# A minibinder against a plant HMA domain

An alanine near the end of a target helix, with only a methyl group for a side chain, lay in the middle of the site. The target was an HMA domain-containing protein from flowering plants (Mesangiospermae), and the site took in that helix, a neighboring strand and a long C-terminal tail. All structures and outcomes described here were computed predictions, and none was measured in an experiment.

Target sequence: MKQKIVMKVQMNCEKGRTKAMKIAAVAEGVISVAIEREKSLVVVIGDGVDLVSLAGSLRKKLGSATIESVQEVKAESAKKKDPIICYSQYPQYPMYICSGF

Starting binder sequence: SRKAMLRLMKDEIVKQLLEYAKIMEKSPDKEAKRLFRKNLRIVKRLRHKESSKDLREYRRAMERLMPVIIDQSDDDAEFAVHVYLNMRAILRN

Folding the sequences together gives this model.
Amino acid sequence: MKQKIVMKVQMNCEKGRTKAMKIAAVAEGVISVAIEREKSLVVVIGDGVDLVSLAGSLRKKLGSATIESVQEVKAESAKKKDPIICYSQYPQYPMYICSGF
Amino acid sequence: SRKAMLRLMKDEIVKQLLEYAKIMEKSPDKEAKRLFRKNLRIVKRLRHKESSKDLREYRRAMERLMPVIIDQSDDDAEFAVHVYLNMRAILRN
């Protein structure tokens, strides 16, 4: 099941934001990571992500992390037959998101 | 088609890895640079091969590159994460 996970994380500096991005990116099932710096939010799209482990890793490394919301992403986007080209929040570096096969 | 799209993704990731190589060349970690160069050559050579042996070797090379990229990316963390997740997307196909 694909989910959108929003976490409030202590990220007081650029190094903290870097740690948050890397911890989220390497977690199993994570498809995309976004930082909302002004709100101290880490936003993850993932499939089968272990939420407790991810929040725990962020908490251990950054001091605080709480899950603010978890929303199911509609199954239609997970069932596409062909991969599609889409842009991440970093448009100079295109990201290919391959939904389910 | 899915095969055509995957081929485009594999070509694009080589372009991203070549751009990331500029960052890797600034690293003081000689072993990380050696591993990056070695496995990038494998990825470039095998990206369009279709035999079971070649696909396994391609997958292993991609998997060796991924931790090197994420561990050496202090200056360009956003780019490193972007490349890492794109590589994961290719391997999920």

The binder had 93 residues. Its helix 4 lay across that alanine, target Ala25, while its helix 1 met the target's tail. Each variant made one change to the parent, the best design up to that point, and was compared with it.

## The target helix and the loop that follows it

The first variant changed binder serine 73 to alanine. In the loop before helix 4, the serine had formed a hydrogen bond with target Lys22. The variant ranked better and became the parent. Ala73 rested against Lys22 and hydrogen-bonded to it through the backbone, while binder Asp74 lost its salt bridge to the same lysine. Lysine has a long hydrocarbon stem beneath its charge, and packing on that stem may have been worth more than an exposed ion pair.

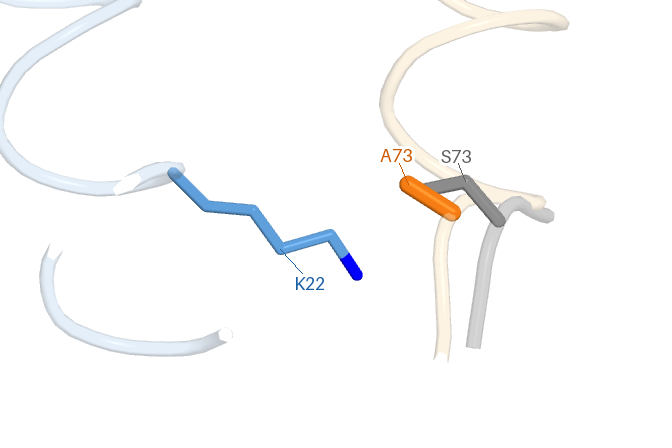
Serine 73 to alanine beside target Lys22, with the old side chain in gray, the new one in orange and the target in blue. Here and below, any dashes link polar atoms that lie close in one sampled model; the text counts only contacts that most of the models share.

In helix 4, binder arginine 88 was changed to lysine. The arginine had hydrogen-bonded to the backbone of target Ala25, Ala27 and Val30. This was a predicted gain, and it was carried forward. Lys88 kept the same partners, and in helix 1, binder Met5 gained contact with target Phe101 and binder Glu12 with target Pro94. The end of a helix exposes carbonyl oxygens that welcome a positive charge. Lysine's compact tip may have fitted among them better, though the contacts did not establish that.

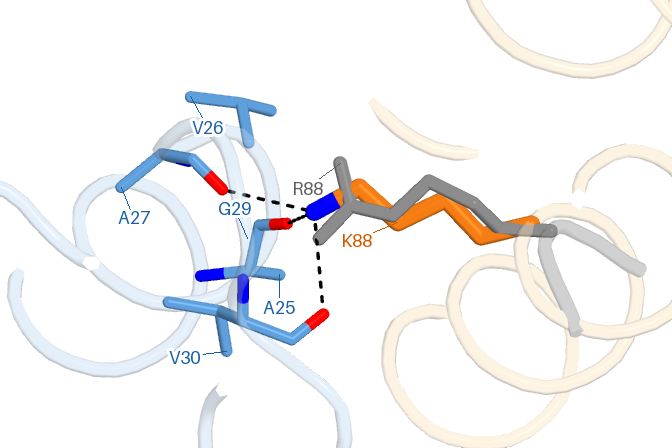
Arginine 88 to lysine, with target Ala25, Val26, Ala27, Gly29 and Val30.

## Helix 1 and the target's tail

Binder lysine 3, in helix 1 and without a lasting target contact, was changed to arginine. The ranking stayed about level, so the parent was kept. Arginine found no partner either, and trading one positive residue for another away from the interface probably altered little.

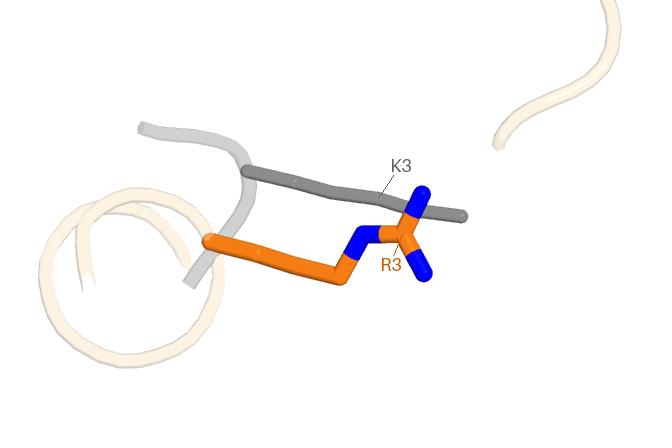
Lysine 3 to arginine, with no target residue near enough to draw.

Changing binder phenylalanine 79 to tyrosine added a hydroxyl to a helix 4 ring that had leaned on target Tyr93. There was no clear predicted gain or loss, and the change was dropped. Tyr79 still met Tyr93, suggesting that either ring could serve. Elsewhere, binder Ala73 packed against target Lys22, while contacts with target Pro94 and Met95 were lost.

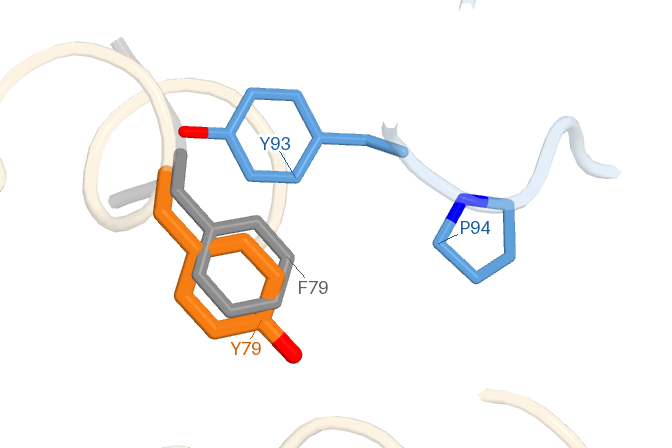
Phenylalanine 79 to tyrosine, with target Tyr93 and Pro94.

Another variant changed binder leucine 8 to isoleucine, at a helix 1 position with no consistent target contact. It was about equal by the score, and leucine stayed. Isoleucine also remained clear of the target, which presumably could not distinguish the two shapes.

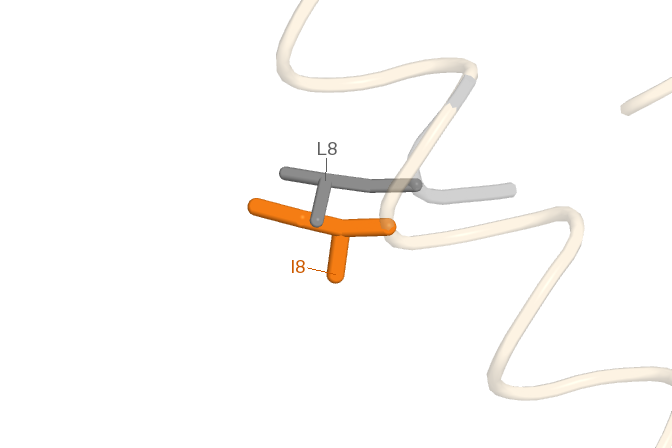
Leucine 8 to isoleucine, with no target residue within drawing range.

## Helix 4 and the binder's C terminus

Binder leucine 85 was changed to threonine. From helix 4, the leucine had spanned target Ala25, Val30 and the strand residues Ile31, Ser32 and Val33. The variant ranked far worse and was set aside. Thr85 reached only Ile31, and the binder shifted, losing contacts with target Pro94 and Phe101 as binder Val81 picked up target Val33. A short, partly polar side chain probably could not fill the largely nonpolar space between the target's helix and strand.

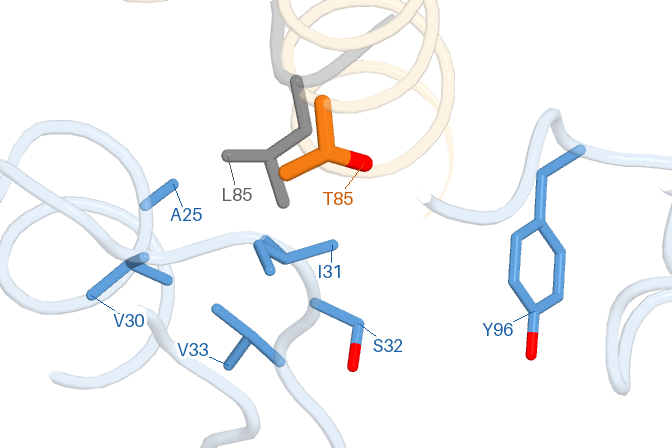
Leucine 85 to threonine, with target Ala25, Val30, Ile31, Ser32, Val33 and Tyr96.

A helical turn earlier, binder valine 81 was changed to aspartate. The valine had nestled against target Met21 and Ala25. The predicted loss was large, and the parent stood. No reliable placement of the binder emerged, so its new contacts could not be read. A likely cause was the cost of stripping water from a carboxylate and pressing it against side chains that offered no hydrogen bonds.

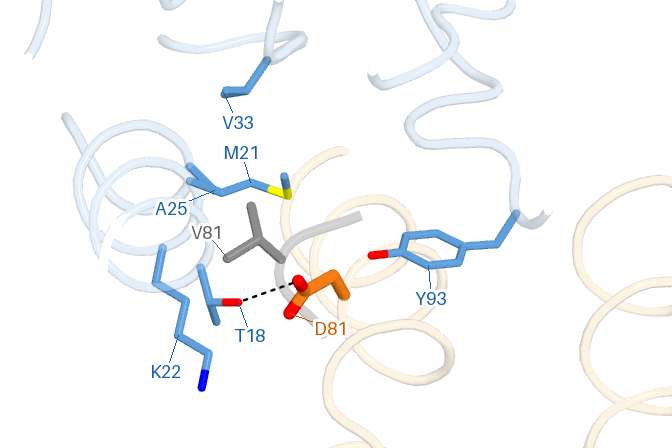
Valine 81 to aspartate, with target residues including Met21, Lys22 and Ala25.

At the binder's C terminus, asparagine 93, which had touched target Phe101, was changed to glutamine. The variant ranked about the same and was not kept. Gln93 only grazed target Pro83. Binder Arg92 gained a salt bridge with target Asp47 and binder Ala73 packed on target Lys22, while binder Met5 left Phe101. Chain ends are often mobile, which may explain why this exchange counted for little.

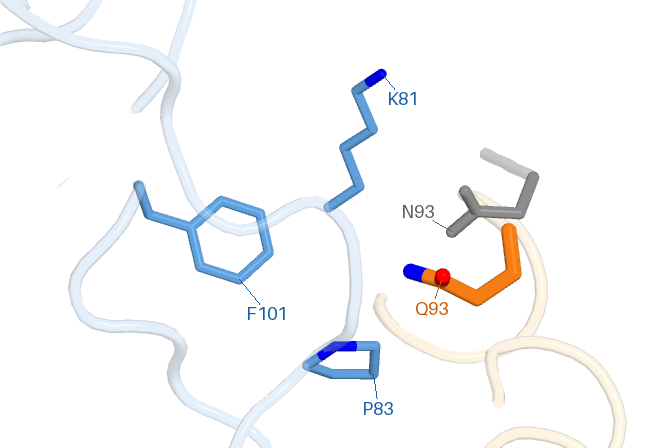
Asparagine 93 to glutamine, with target Lys81, Pro83 and Phe101.

Binder histidine 82, in helix 4, was changed to asparagine. It had lain against target Tyr93, Pro94 and Met95 and hydrogen-bonded to the Pro94 backbone. Predicted binding was essentially unchanged, and histidine was retained. Asn82 merely brushed Met95, and binder Glu12 lost contact with Pro94. The histidine's hold on the tail apparently contributed less than its many contacts suggested.

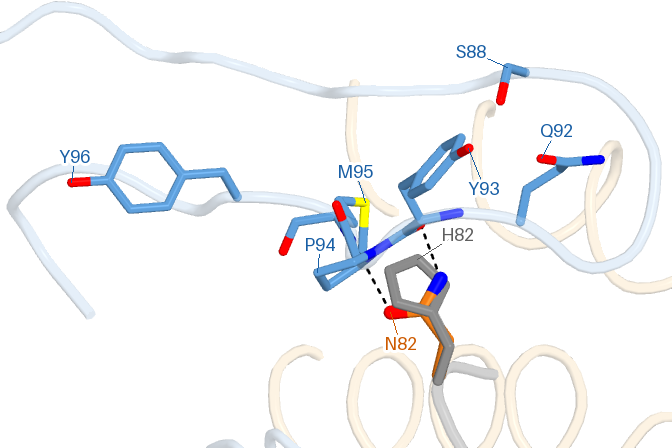
Histidine 82 to asparagine, with target residues including Tyr93, Pro94 and Met95.

On the same helix, binder tyrosine 84 was changed to alanine. The tyrosine had covered target Ala25 and Val26. This variant was far inferior by the score and was discarded. Ala84 made no lasting contact, and the binder moved, exchanging contacts with target Pro94 and Phe101 for others with Ile85 and Met95. Removing the ring probably uncovered a nonpolar patch on the target helix.

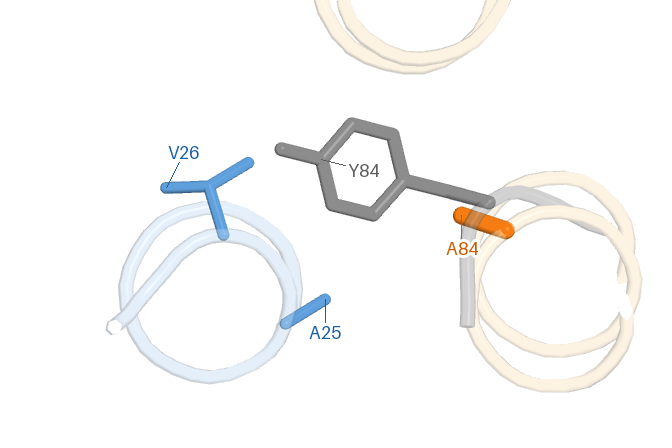
Tyrosine 84 to alanine, with target Ala25 and Val26.

Binder histidine 82, still lying against target Tyr93, Pro94 and Met95 in the parent, was next changed to glutamine. The two designs ranked about equally, so the parent remained. Gln82 skimmed target Tyr96 and Ile97 in a shifted pose, where binder Asn86 met Ile97 and contacts with target Pro94 and Phe101 disappeared. Together with the asparagine result, this suggested that no single arrangement of the tail was required.

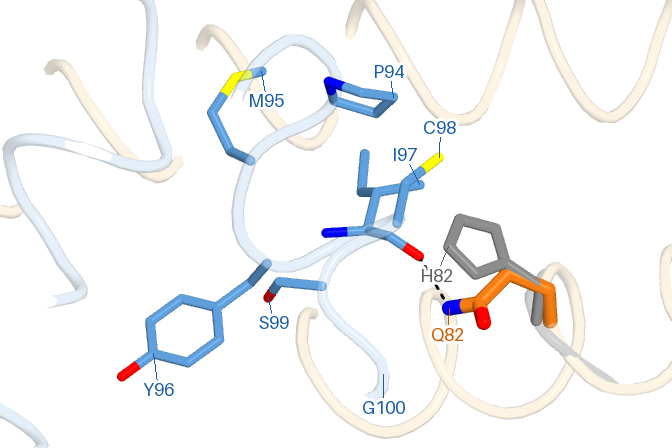
Histidine 82 to glutamine, with the target's tail from Pro94 to Gly100.

## In and around helices 1 and 4

Changing binder glutamate 12 to arginine reversed the charge of a helix 1 residue that had rested on target Pro94. The result was a comparable predicted binder, which was not adopted. Arg12 lay against target Tyr96 instead. Neither partner was charged, which may be why the sign made little difference.

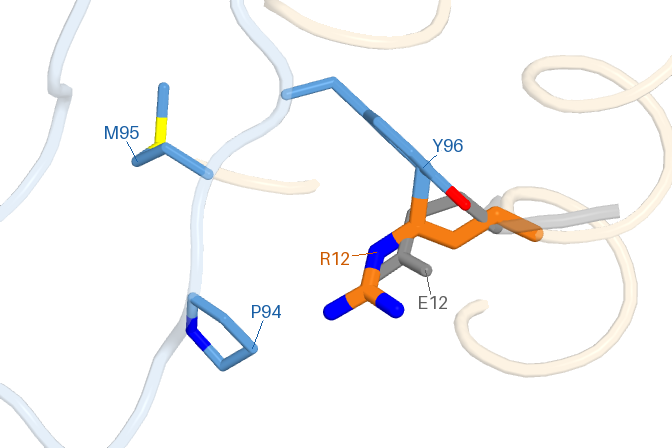
Glutamate 12 to arginine, with target Pro94, Met95 and Tyr96.

Binder serine 27, in the loop after helix 1, was changed to lysine. The serine had no regular partner on the target. The variant was superior by the score and became the parent. Lys27 had no such partner either, but binder Ala73 packed on target Lys22 and binder Asp74 gained a backbone hydrogen bond to target Thr18, while binder His82 lost target Met95. The effect may have been indirect, since no contact of the lysine itself explained it.

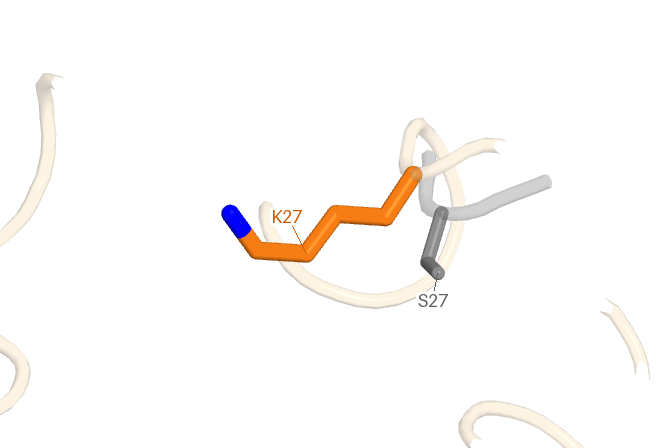
Serine 27 to lysine, with no target residue close enough to show.

In helix 4, binder leucine 85 was changed to alanine. In this parent the leucine had contacted target Ala25, Ile31, Ser32 and Val33. The variant was a far poorer predicted binder, and leucine stayed. Ala85 scarcely reached Ile31. Binder Val81 again picked up Val33, and binder Ala73 lost its packing on target Lys22. Because alanine is nonpolar and favors helices, the shortcoming it shared with threonine was most likely a lack of size and reach.

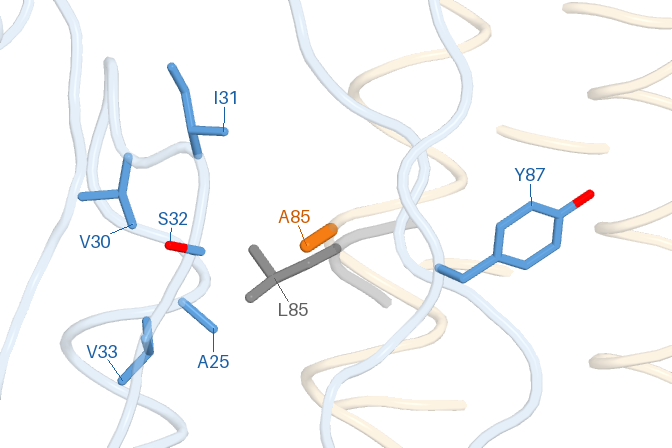
Leucine 85 to alanine, with target Ala25, Val30, Ile31, Ser32, Val33 and Tyr87.

The change of binder lysine 3 to arginine was repeated on this parent, where the lysine still stood apart from the target. Again the ranking hardly moved, and the change was left out. Arginine formed no lasting contact, consistent with a position outside the interface.

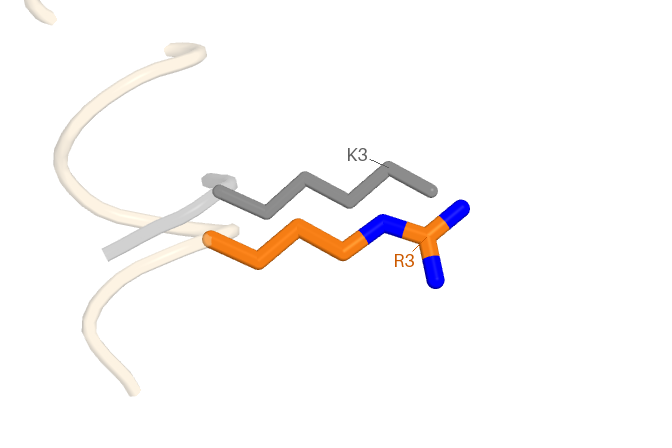
Lysine 3 to arginine, with the target too distant to draw.

Binder asparagine 86, a helix 4 residue that had lightly touched target Tyr96, was changed to valine. The variant was level with the parent by the score and did not replace it. Val86 made only glancing contact with target Cys86, and binder His82 regained target Met95. The position probably buried too little surface for a nonpolar side chain to help.

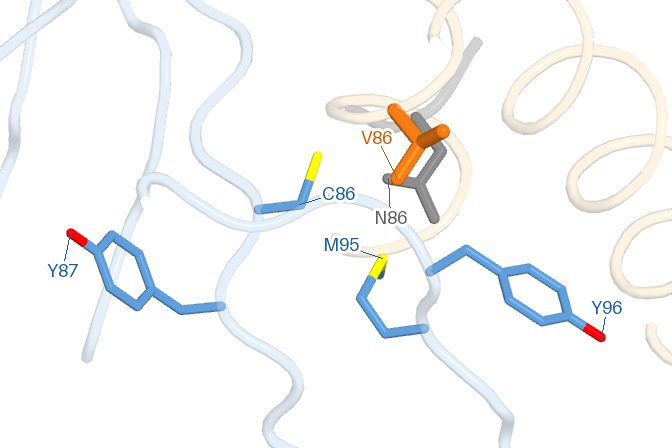
Asparagine 86 to valine, with target Cys86, Tyr87, Met95 and Tyr96.

Binder tyrosine 84, lying over target Ala25 and Val26, was then changed to methionine. A large predicted loss followed, and tyrosine was retained. Met84 still touched both residues, although binder Ala73 lost its packing on target Lys22 and binder Leu85 lost target Ile31. A broad, rigid ring may have seated the helix in a way that neither alanine nor a flexible chain could, but the contacts at this position did not show why.

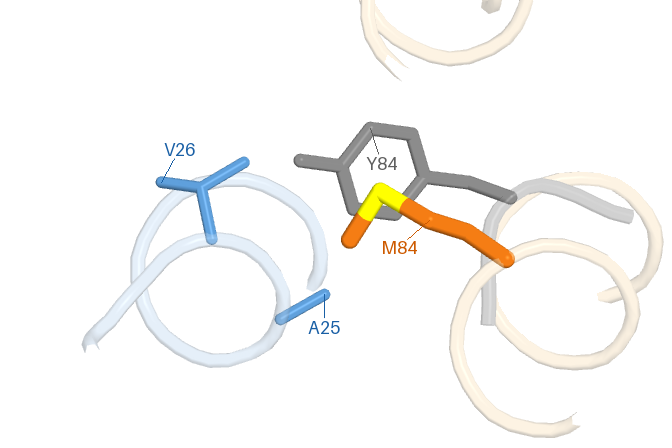
Tyrosine 84 to methionine, with target Ala25 and Val26.

In helix 1, binder glutamate 12, which had touched target Pro94, was changed to histidine. It ranked about the same, leaving the parent in place. His12 held no steady contact, so, as with arginine, the link to Pro94 appeared dispensable.

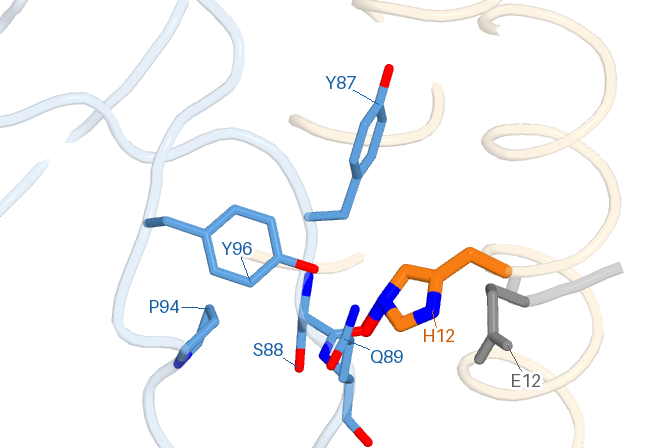
Glutamate 12 to histidine, with target Tyr87, Ser88, Gln89, Pro94 and Tyr96.

Binder valine 14, a helix 1 residue with no persistent target contact, was changed to tyrosine. Predicted binding stayed much the same, and valine was kept. Even the larger ring found no partner, probably because the position lay too far from the target.

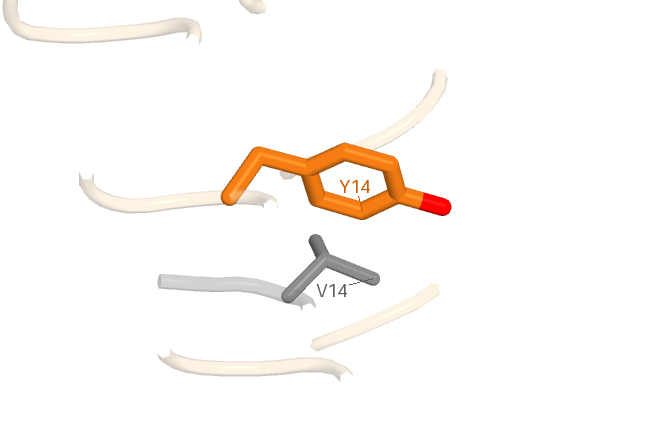
Valine 14 to tyrosine, with no target residue nearby to draw.

## The whole interface

The best design carried three changes: serine 73 to alanine, arginine 88 to lysine and serine 27 to lysine. It ranked far better than the starting design, and its interface was predicted with confidence.

Final binder sequence: SRKAMLRLMKDEIVKQLLEYAKIMEKKPDKEAKRLFRKNLRIVKRLRHKESSKDLREYRRAMERLMPVIIDQADDDAEFAVHVYLNMKAILRN

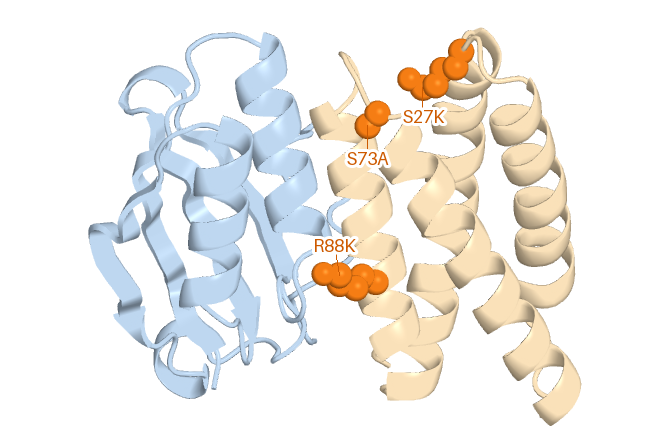
The final complex, with the target in pale blue, the binder in pale orange and the side chains that differ from the start as orange spheres.

The predictions favored a binder that laid a nonpolar face of helix 4 around target Ala25. That meant valine at binder position 81 against target Met21 and Ala25, a tyrosine ring at 84 over target Ala25 and Val26, and a leucine at 85 long enough to reach the target strand from Ile31 to Val33. At the borders, they preferred lysine to arginine at 88, facing the backbone where the target helix ended, and alanine to serine at 73, beside target Lys22. Lysine at binder position 27 was also favored, without a direct contact to explain it.

Binder positions 12, 79, 82, 86 and 93, which faced the target's tail, tolerated the substitutions tried and gained nothing clear from them. By these predictions, the things to avoid lay in the central patch: a buried negative charge at 81, loss of the ring at 84, and a short side chain at 85.